Substitutions in a nanobody against a Pseudomonas monooxygenase

The target was an antibiotic biosynthesis monooxygenase from Pseudomonas: MLINAVSTLEIEIAEGNVSALRCCVANYISRFEKLPGCLAYGLTNSALHSNLWLLSGYWENKEAMRAHFIASEFNALIWMIGRRSLGVRFASYFPHTGGEA

The starting nanobody, numbered sequentially along its chain, was: EVQVVESGGGLVQPGGSLRLSCAASGFIFDDTNTIMAWYRQAPGNQHERVAIILFYGRTNYPDSVKGRFTISRDNAKNTGYLQMNSLKSEDTAVYYCARAKLDWARKRPYEYWGQGTQVTVSS

Folding the sequences together gives this model.
Amino acid sequence: MLINAVSTLEIEIAEGNVSALRCCVANYISRFEKLPGCLAYGLTNSALHSNLWLLSGYWENKEAMRAHFIASEFNALIWMIGRRSLGVRFASYFPHTGGEA
Amino acid sequence: EVQVVESGGGLVQPGGSLRLSCAASGFIFDDTNTIMAWYRQAPGNQHERVAIILFYGRTNYPDSVKGRFTISRDNAKNTGYLQMNSLKSEDTAVYYCARAKLDWARKRPYEYWGQGTQVTVSS
């Protein structure tokens, strides 16, 4: 398996704050995509909900993803987003653990 | 139908060189949404990633092959490569090309793997 973990931060944001969100997050993305074990990092708008934005990371292993979550720089980003959003929901996924019965 | 096929394997003496190819069909590579890696597996061993090339051309190698192996791609030919120099008996394995296409709107990547090509380093 090439990709073994996916992180997603779902950000509900008012339309007037989208430009500020994109600007704020861009510098973090450029640093995070270079982290050990990070394969890709990006911000996208949900096709189904215009107020919903997805900050996603793709990881070669879950240990790399976990190290990112406890890093001070990630926590700083979460605090900054929380002050500018209507809600934040975090999720992580393991693409080849589909046996959730 | 998307297919990934490796070629260029064979028998080579220690210290020799080989270049492996990873041809894809059924889709066109897009530097912004795809990544490529080479893995190898010898009998009795777990598979090991020996090279990866990311969206922006950044590459990574484990210490076992760093300085000897080079991953590259030619998007015009829809083909990736692994240049292997200074080959050792420990490099004997079946080599697999893997390609992943990311869909940022969906959280699930698509991965495509070849059937492998044998590399044998023996005097």

All structures and changes in binding were predicted computationally, and none was measured.

For the nanobody mutant L102I+P109Y, predicted affinity fell relative to the starting design. Both substitutions lay in CDR3, the third binding loop. Neither design could be placed reliably on the target, so contacts offered no explanation, and the start remained the current lead.

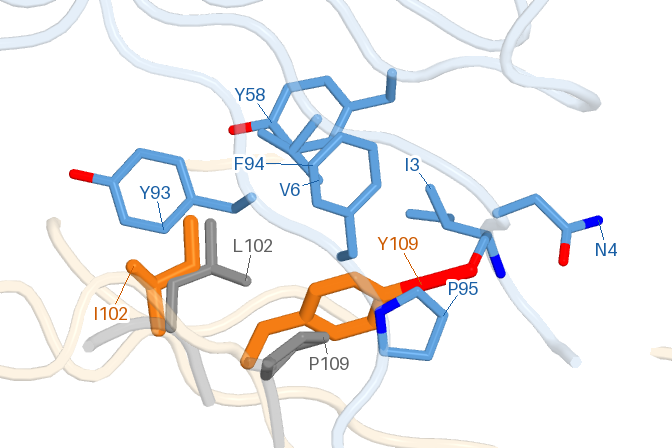
L102I+P109Y near target Ile3, Tyr58 and Tyr93, with the earlier binder overlaid on the new pose (old side chains gray, new orange, target residues blue). Dashes in these pictures mark polar contacts in a single prediction; the text goes by what most predictions agree on, which may be fewer bonds.

F55R+Y56D+A100G looked like a large improvement in the predictions and became the current lead. The binder now adopted a defined pose, in which Arg55 of CDR2 formed a salt bridge with target Glu33 and a hydrogen bond to the backbone of target Tyr41. Binder Asp56 had no consistent partner, and Gly100 in CDR3 only grazed target Leu2. Phenylalanine could supply neither polar interaction, making arginine a plausible contributor, although its effect was not isolated.

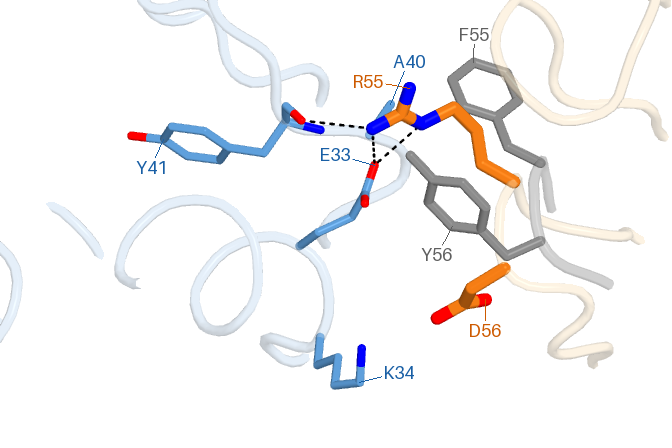
F55R+Y56D beside target Glu33, Lys34, Ala40 and Tyr41.

Set against the current lead, L54I+K107P was predicted to be a much weaker binder. Binder Leu54 had rested against target Leu39, which isoleucine hardly reached. Binder Lys107 had contacted target Thr8, paired with Glu10 and hydrogen-bonded to Tyr93, whereas proline kept only packing against Tyr93. Both polar contacts of binder Arg55 also disappeared, suggesting that the altered branching or the stiffer backbone disturbed the wider interface.

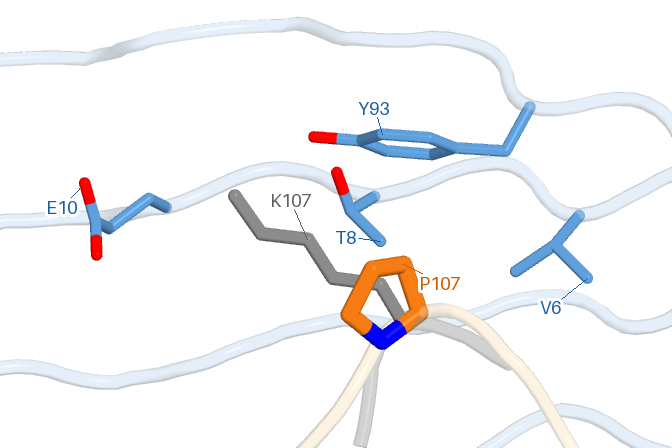
K107P beside target Val6, Thr8, Glu10 and Tyr93.

The model indicated that W104Q+R106F+E111N greatly weakened the interface, leaving no reliable pose. In the current lead, Trp104 of CDR3 covered a strand surface formed by target Ala40, Tyr41, Gly42, Thr44, Ser56 and Tyr58. Binder Arg106 made a backbone hydrogen bond to target Tyr58, and binder Glu111 bonded to the target backbone at Leu2 and Ile3. A small, polar glutamine probably could not replace the broad indole ring, though all three substitutions may have contributed.

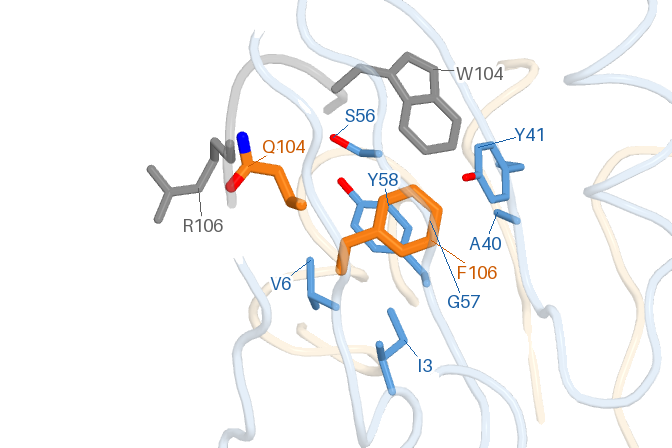
W104Q+R106F overlaid on the earlier pose, near target Ala40, Tyr41, Ser56 and Tyr58.

With I35V+R55N+R108G present, the binder's hold was expected to loosen sharply, and its placement became uncertain. Ile35 of CDR1 had touched target Leu2, Ile3 and Leu39, a hydrophobic group that the smaller valine might fill less well. Neutral asparagine could not reproduce the salt bridge from binder Arg55 to target Glu33. Binder Arg108 had no stable contact to lose, but glycine may have made CDR3 more mobile.

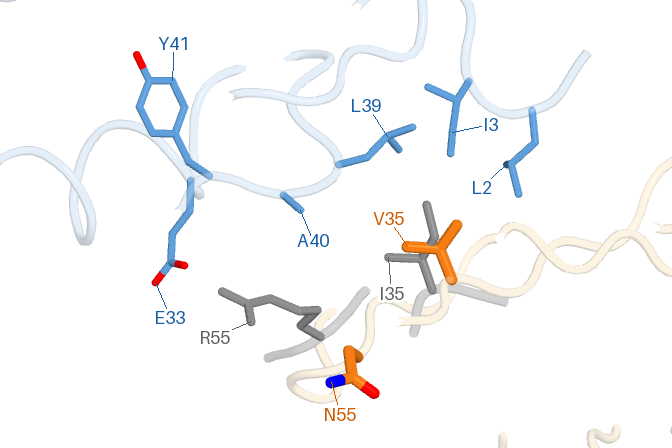
I35V+R55N near target Leu2, Ile3, Glu33 and Leu39.

For the binder carrying R55E+R108Y, computed association was strongly disfavored relative to the current lead, and no dependable pose emerged. In the earlier arrangement, binder Glu55 would have faced target Glu33, presumably turning attraction into repulsion. The effect of the tyrosine could not be separated from this charge reversal.

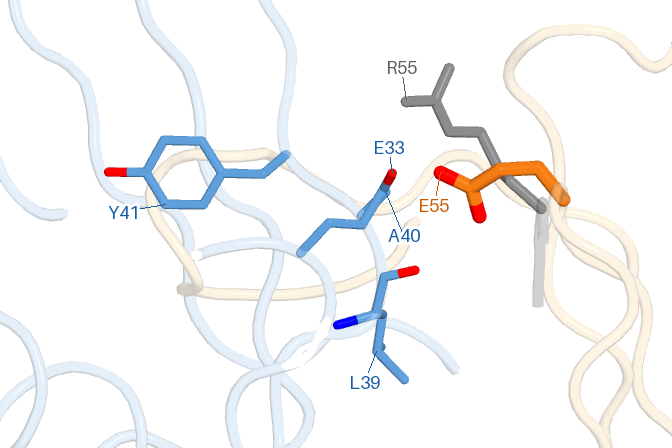
R55E overlaid on the earlier pose, beside target Glu33, Leu39 and Tyr41.

For L54I+W104L, predicted affinity dropped steeply, and the binder lost its defined position. Both substitutions preserved hydrophobicity, so shape and size seemed to matter. Leucine offered less surface than binder Trp104 had spread across the target strands, and isoleucine branched differently from the Leu54 that had met target Leu39.

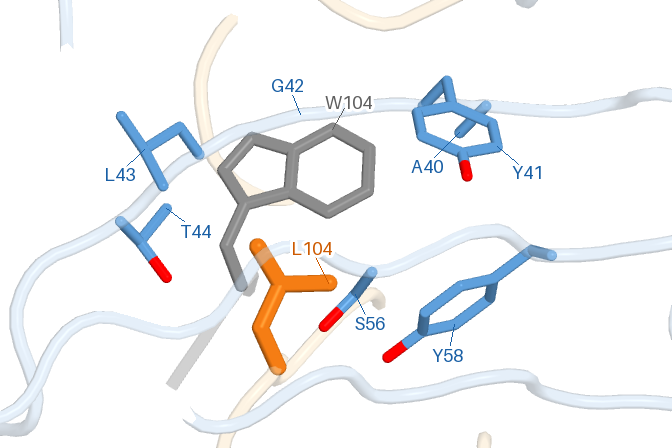
W104L beside target Ala40, Gly42, Thr44, Ser56 and Tyr58.

W104V+R106M looked like a large step backward in the model, which found no convincing pose. Methionine could in principle retain the backbone hydrogen bond from binder position 106 to target Tyr58. Valine could hardly span the target surface beneath binder Trp104, which made lost packing the likelier cause.

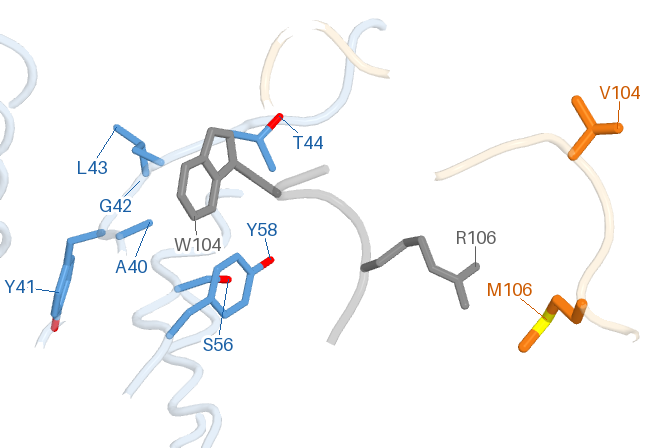
W104V+R106M overlaid on the earlier pose, near target Tyr41, Thr44 and Tyr58.

Compared with the current lead, G100A+K107G was predicted to be a much stronger binder, and it took over as the lead. The restored Ala100 lightly touched target Leu2 and Ile3. Binder Gly107 gave up the lysine's packing and its salt bridge to target Glu10, and bonded to target Tyr93 through its backbone. Elsewhere, binder Ala105 gained packing and a backbone hydrogen bond with target Ala47, and binder Ala37 met target Leu2, while binder Ile35 lost target Ile3 and binder Asp103 lost its bond to target Tyr58. Glycine may have let CDR3 settle more closely, but the two substitutions were not tested separately.

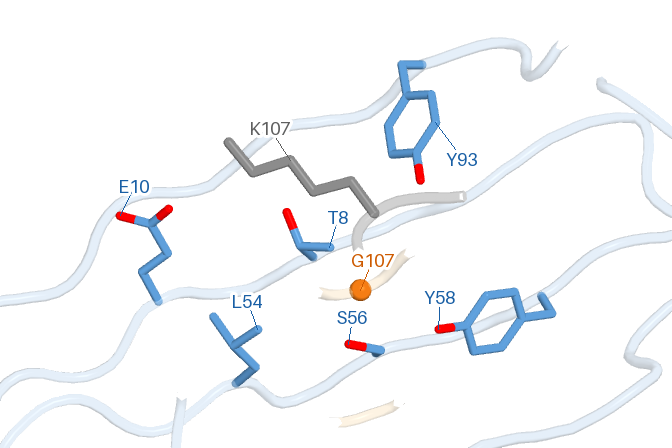
K107G near target Thr8, Glu10, Tyr58 and Tyr93.

According to the model, L102I+P109F severely weakened the interface. Binder Leu102 had lain against target Tyr58, and binder Pro109 among target Ile3, Val6, Tyr58 and Pro95. The mutant bound in a different pose, with Ile102 on target Tyr93 and Phe109 making broader contacts, including backbone hydrogen bonds to target Phe94 and His96. These apparently did not compensate for leaving the arrangement around target Tyr58.

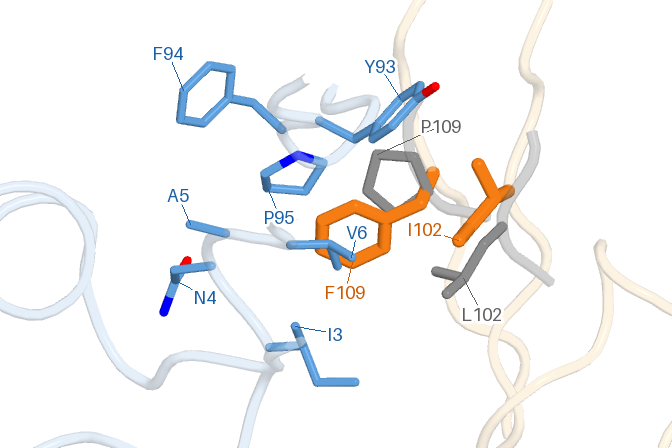
L102I+P109F near target Val6, Tyr93 and Phe94, with the earlier binder overlaid on the new pose.

With I35Y+A37D+L102I, the hold on the target was predicted to slacken greatly, and no pose was well supported. The three original binder residues had contacted target Leu39, Leu2 and Tyr58, respectively. A bulky tyrosine, a charged aspartate beside a leucine, or the changed branching at position 102 could each have spoiled this largely nonpolar fit.

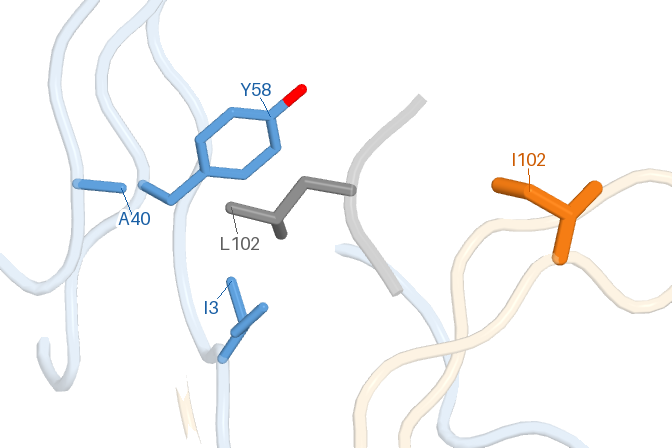
L102I overlaid on the earlier pose, near target Ile3, Ala40 and Tyr58.

For the binder carrying L54W+L102I+R106S, modelled association was much less favorable. Trp54 still contacted target Leu39 and added hydrogen bonds to the target backbone at Cys38 and Leu39, while binder Ile102 stayed on target Tyr58. However, Ser106 lost the arginine's packing against target Ala47, and binder Ala105 lost its backbone bond to the same residue. Loosening at this target loop may have outweighed the new contacts.

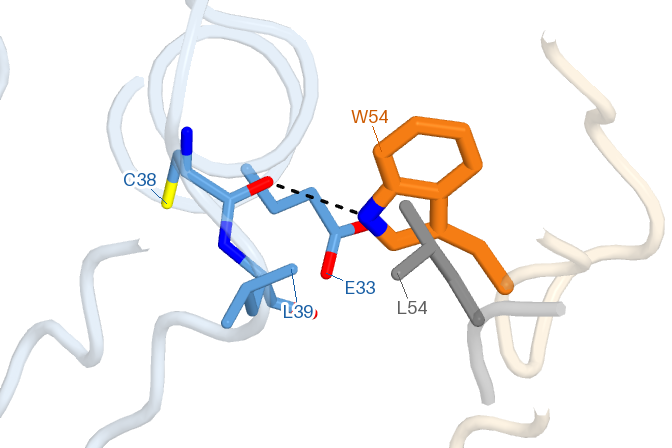
L54W beside target Glu33, Cys38 and Leu39.

For P109V+E111M, computed affinity fell far below that of the current lead. The pose changed, and binder Val109 lacked the proline's contacts with target Ile3 and Tyr58, pairing instead with the target backbone at Phe94 and His96. Binder Met111 touched target Ile3 but lost the glutamate's hydrogen bonds to target Leu2 and Ile3, whose backbone probably suited a carboxylate better.

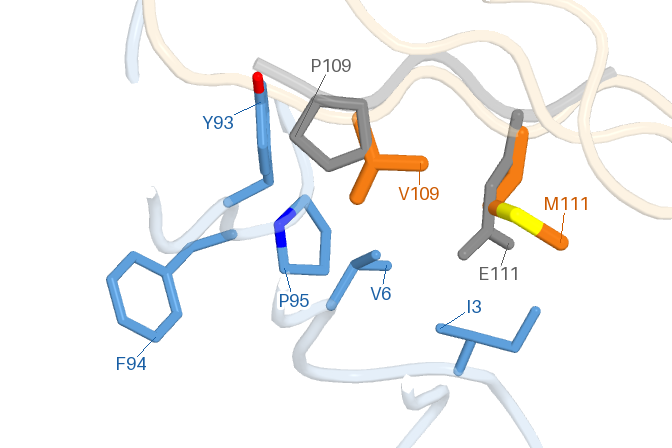
P109V+E111M near target Ile3, Val6 and Phe94, with the earlier binder overlaid on the new pose.

A37Y+P109L appeared to be a major setback in predicted binding. Binder Tyr37 reached target Ile3 as well as Leu2, but the pose shifted, and binder Leu109 exchanged target Tyr58 for Phe94. This recurring shift suggested that the proline ring helped to position CDR3, although it was never replaced alone.

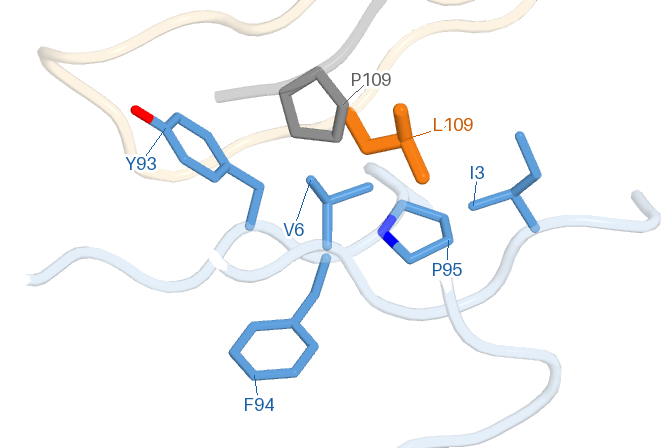
P109L near target Ile3, Phe94 and Pro95, with the earlier binder overlaid on the new pose.

Against the current lead, L54I+W104Y was predicted to bind far more weakly. Binder Ile54 retained contact with target Leu39. Binder Tyr104 kept target Gly42, Thr44 and Tyr58 but no longer reached Ala40, Tyr41 or Ser56, and the adjacent binder residues lost their packing against target Ala47. A single aromatic ring thus seemed too small for this surface.

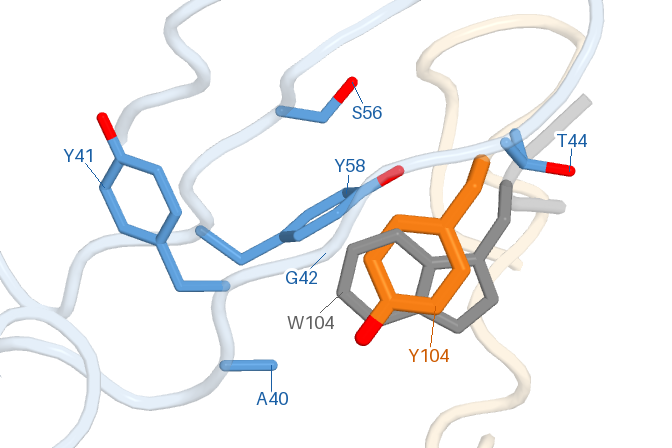
W104Y beside target Ala40, Tyr41, Gly42, Thr44, Ser56 and Tyr58.

In the model, L54V+A100L weakened the interface substantially. The shorter Val54 only brushed target Leu39. Binder Leu100 engaged target Leu2 and Ile3 more fully than alanine had, but binder Trp113 lost target Met1. Reduced packing in CDR2, crowding at the target's N-terminus, or both could have been responsible.

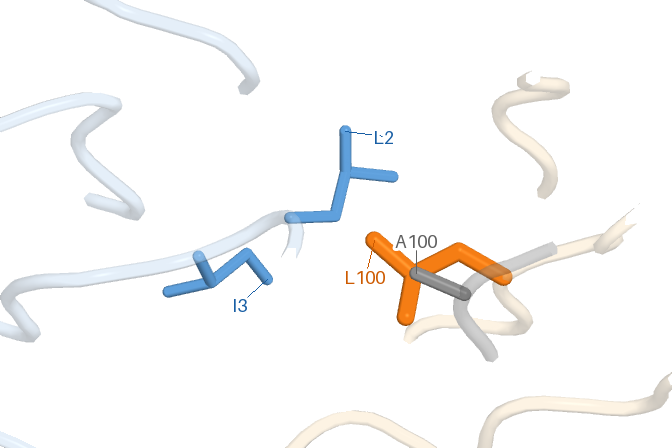
A100L beside target Leu2 and Ile3.

With I52L+L54D+D103S in place, the binder's grip was expected to weaken greatly. Binder Leu52 made firmer contact with target Leu39, which Asp54 scarcely touched, and Ser103, like the aspartate before it, only skimmed target Tyr58. Although binder Trp104 gained backbone hydrogen bonds, binder Arg58 lost target Glu33 and Lys34, and binder Ala37 lost target Leu2. A carboxylate was probably a poor neighbor for target Leu39.

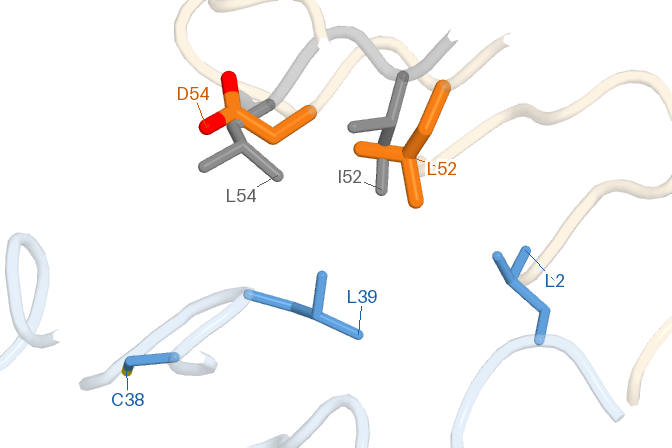
I52L+L54D beside target Leu2, Cys38 and Leu39.

For the binder carrying R58E+R106L+E111I, predicted association was heavily disfavored, and the pose was unresolved. Binder Arg58 had bonded to the backbone of target Glu33 and lain against Lys34, while binder Arg106 had contacted target Ala47. Glutamate could not donate the arginine's hydrogen bond, nor could isoleucine accept those between binder Glu111 and the target backbone, so several attachments may have failed together.

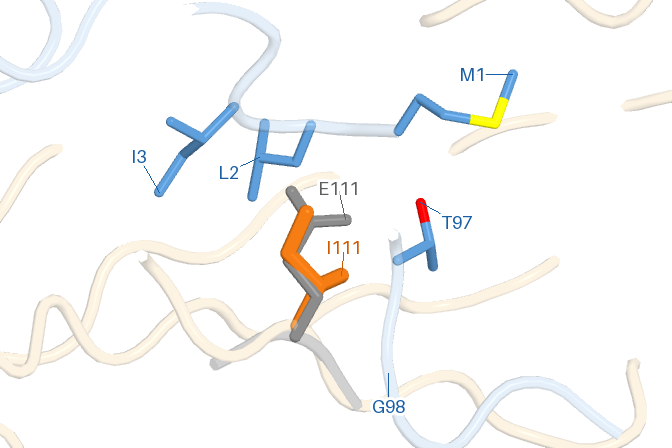
E111I overlaid on the earlier pose, near target Met1, Leu2 and Ile3.

The best design overall carried F55R+Y56D+K107G and was predicted to bind far better than the start, with a confidently modelled interface: EVQVVESGGGLVQPGGSLRLSCAASGFIFDDTNTIMAWYRQAPGNQHERVAIILRDGRTNYPDSVKGRFTISRDNAKNTGYLQMNSLKSEDTAVYYCARAKLDWARGRPYEYWGQGTQVTVSS

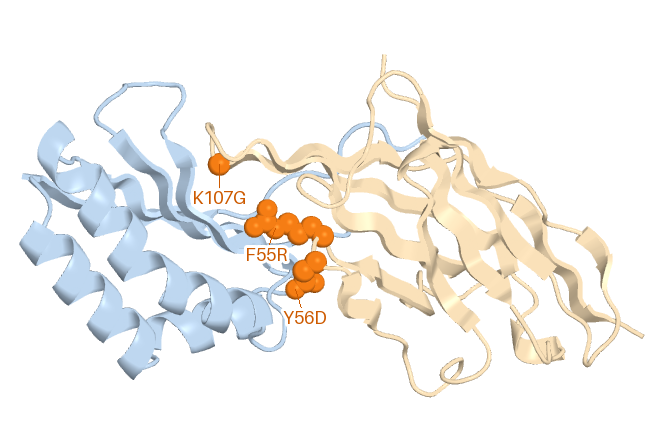
The final complex, with the target pale blue, the binder pale orange and the side chains that differ from the start as orange spheres.

The predictions favored an interface carried mainly by CDR3, with a broad Trp104 on the target strands, Leu102 and a compact Pro109 around target Tyr58, and the Glu111 carboxylate at the target's N-terminal backbone. Glycine at binder position 107, together with Ala100, accompanied backbone bonds to target Ala47, Tyr58 and Tyr93. Nonpolar binder residues supported this loop, with Ile35 and Leu54 on target Leu39, Ala37 on target Leu2 and framework Trp113 on target Met1.

Arginine suited the polar parts of the site, where binder Arg58 met the target helix and framework Arg49 paired with target Glu60. Binder Arg55 was also retained, although its earlier salt bridge was not among the final model's main contacts, and binder Asp56 lay near the like charge of target Glu33 with no evident benefit. The predictions disfavored mutants that shrank binder Trp104, replaced Leu54, Leu102, Pro109 or Glu111, put proline at 107, or introduced acidic residues at 37, 54, 55 or 58. Because every mutant combined substitutions, these preferences at single positions remained inferences.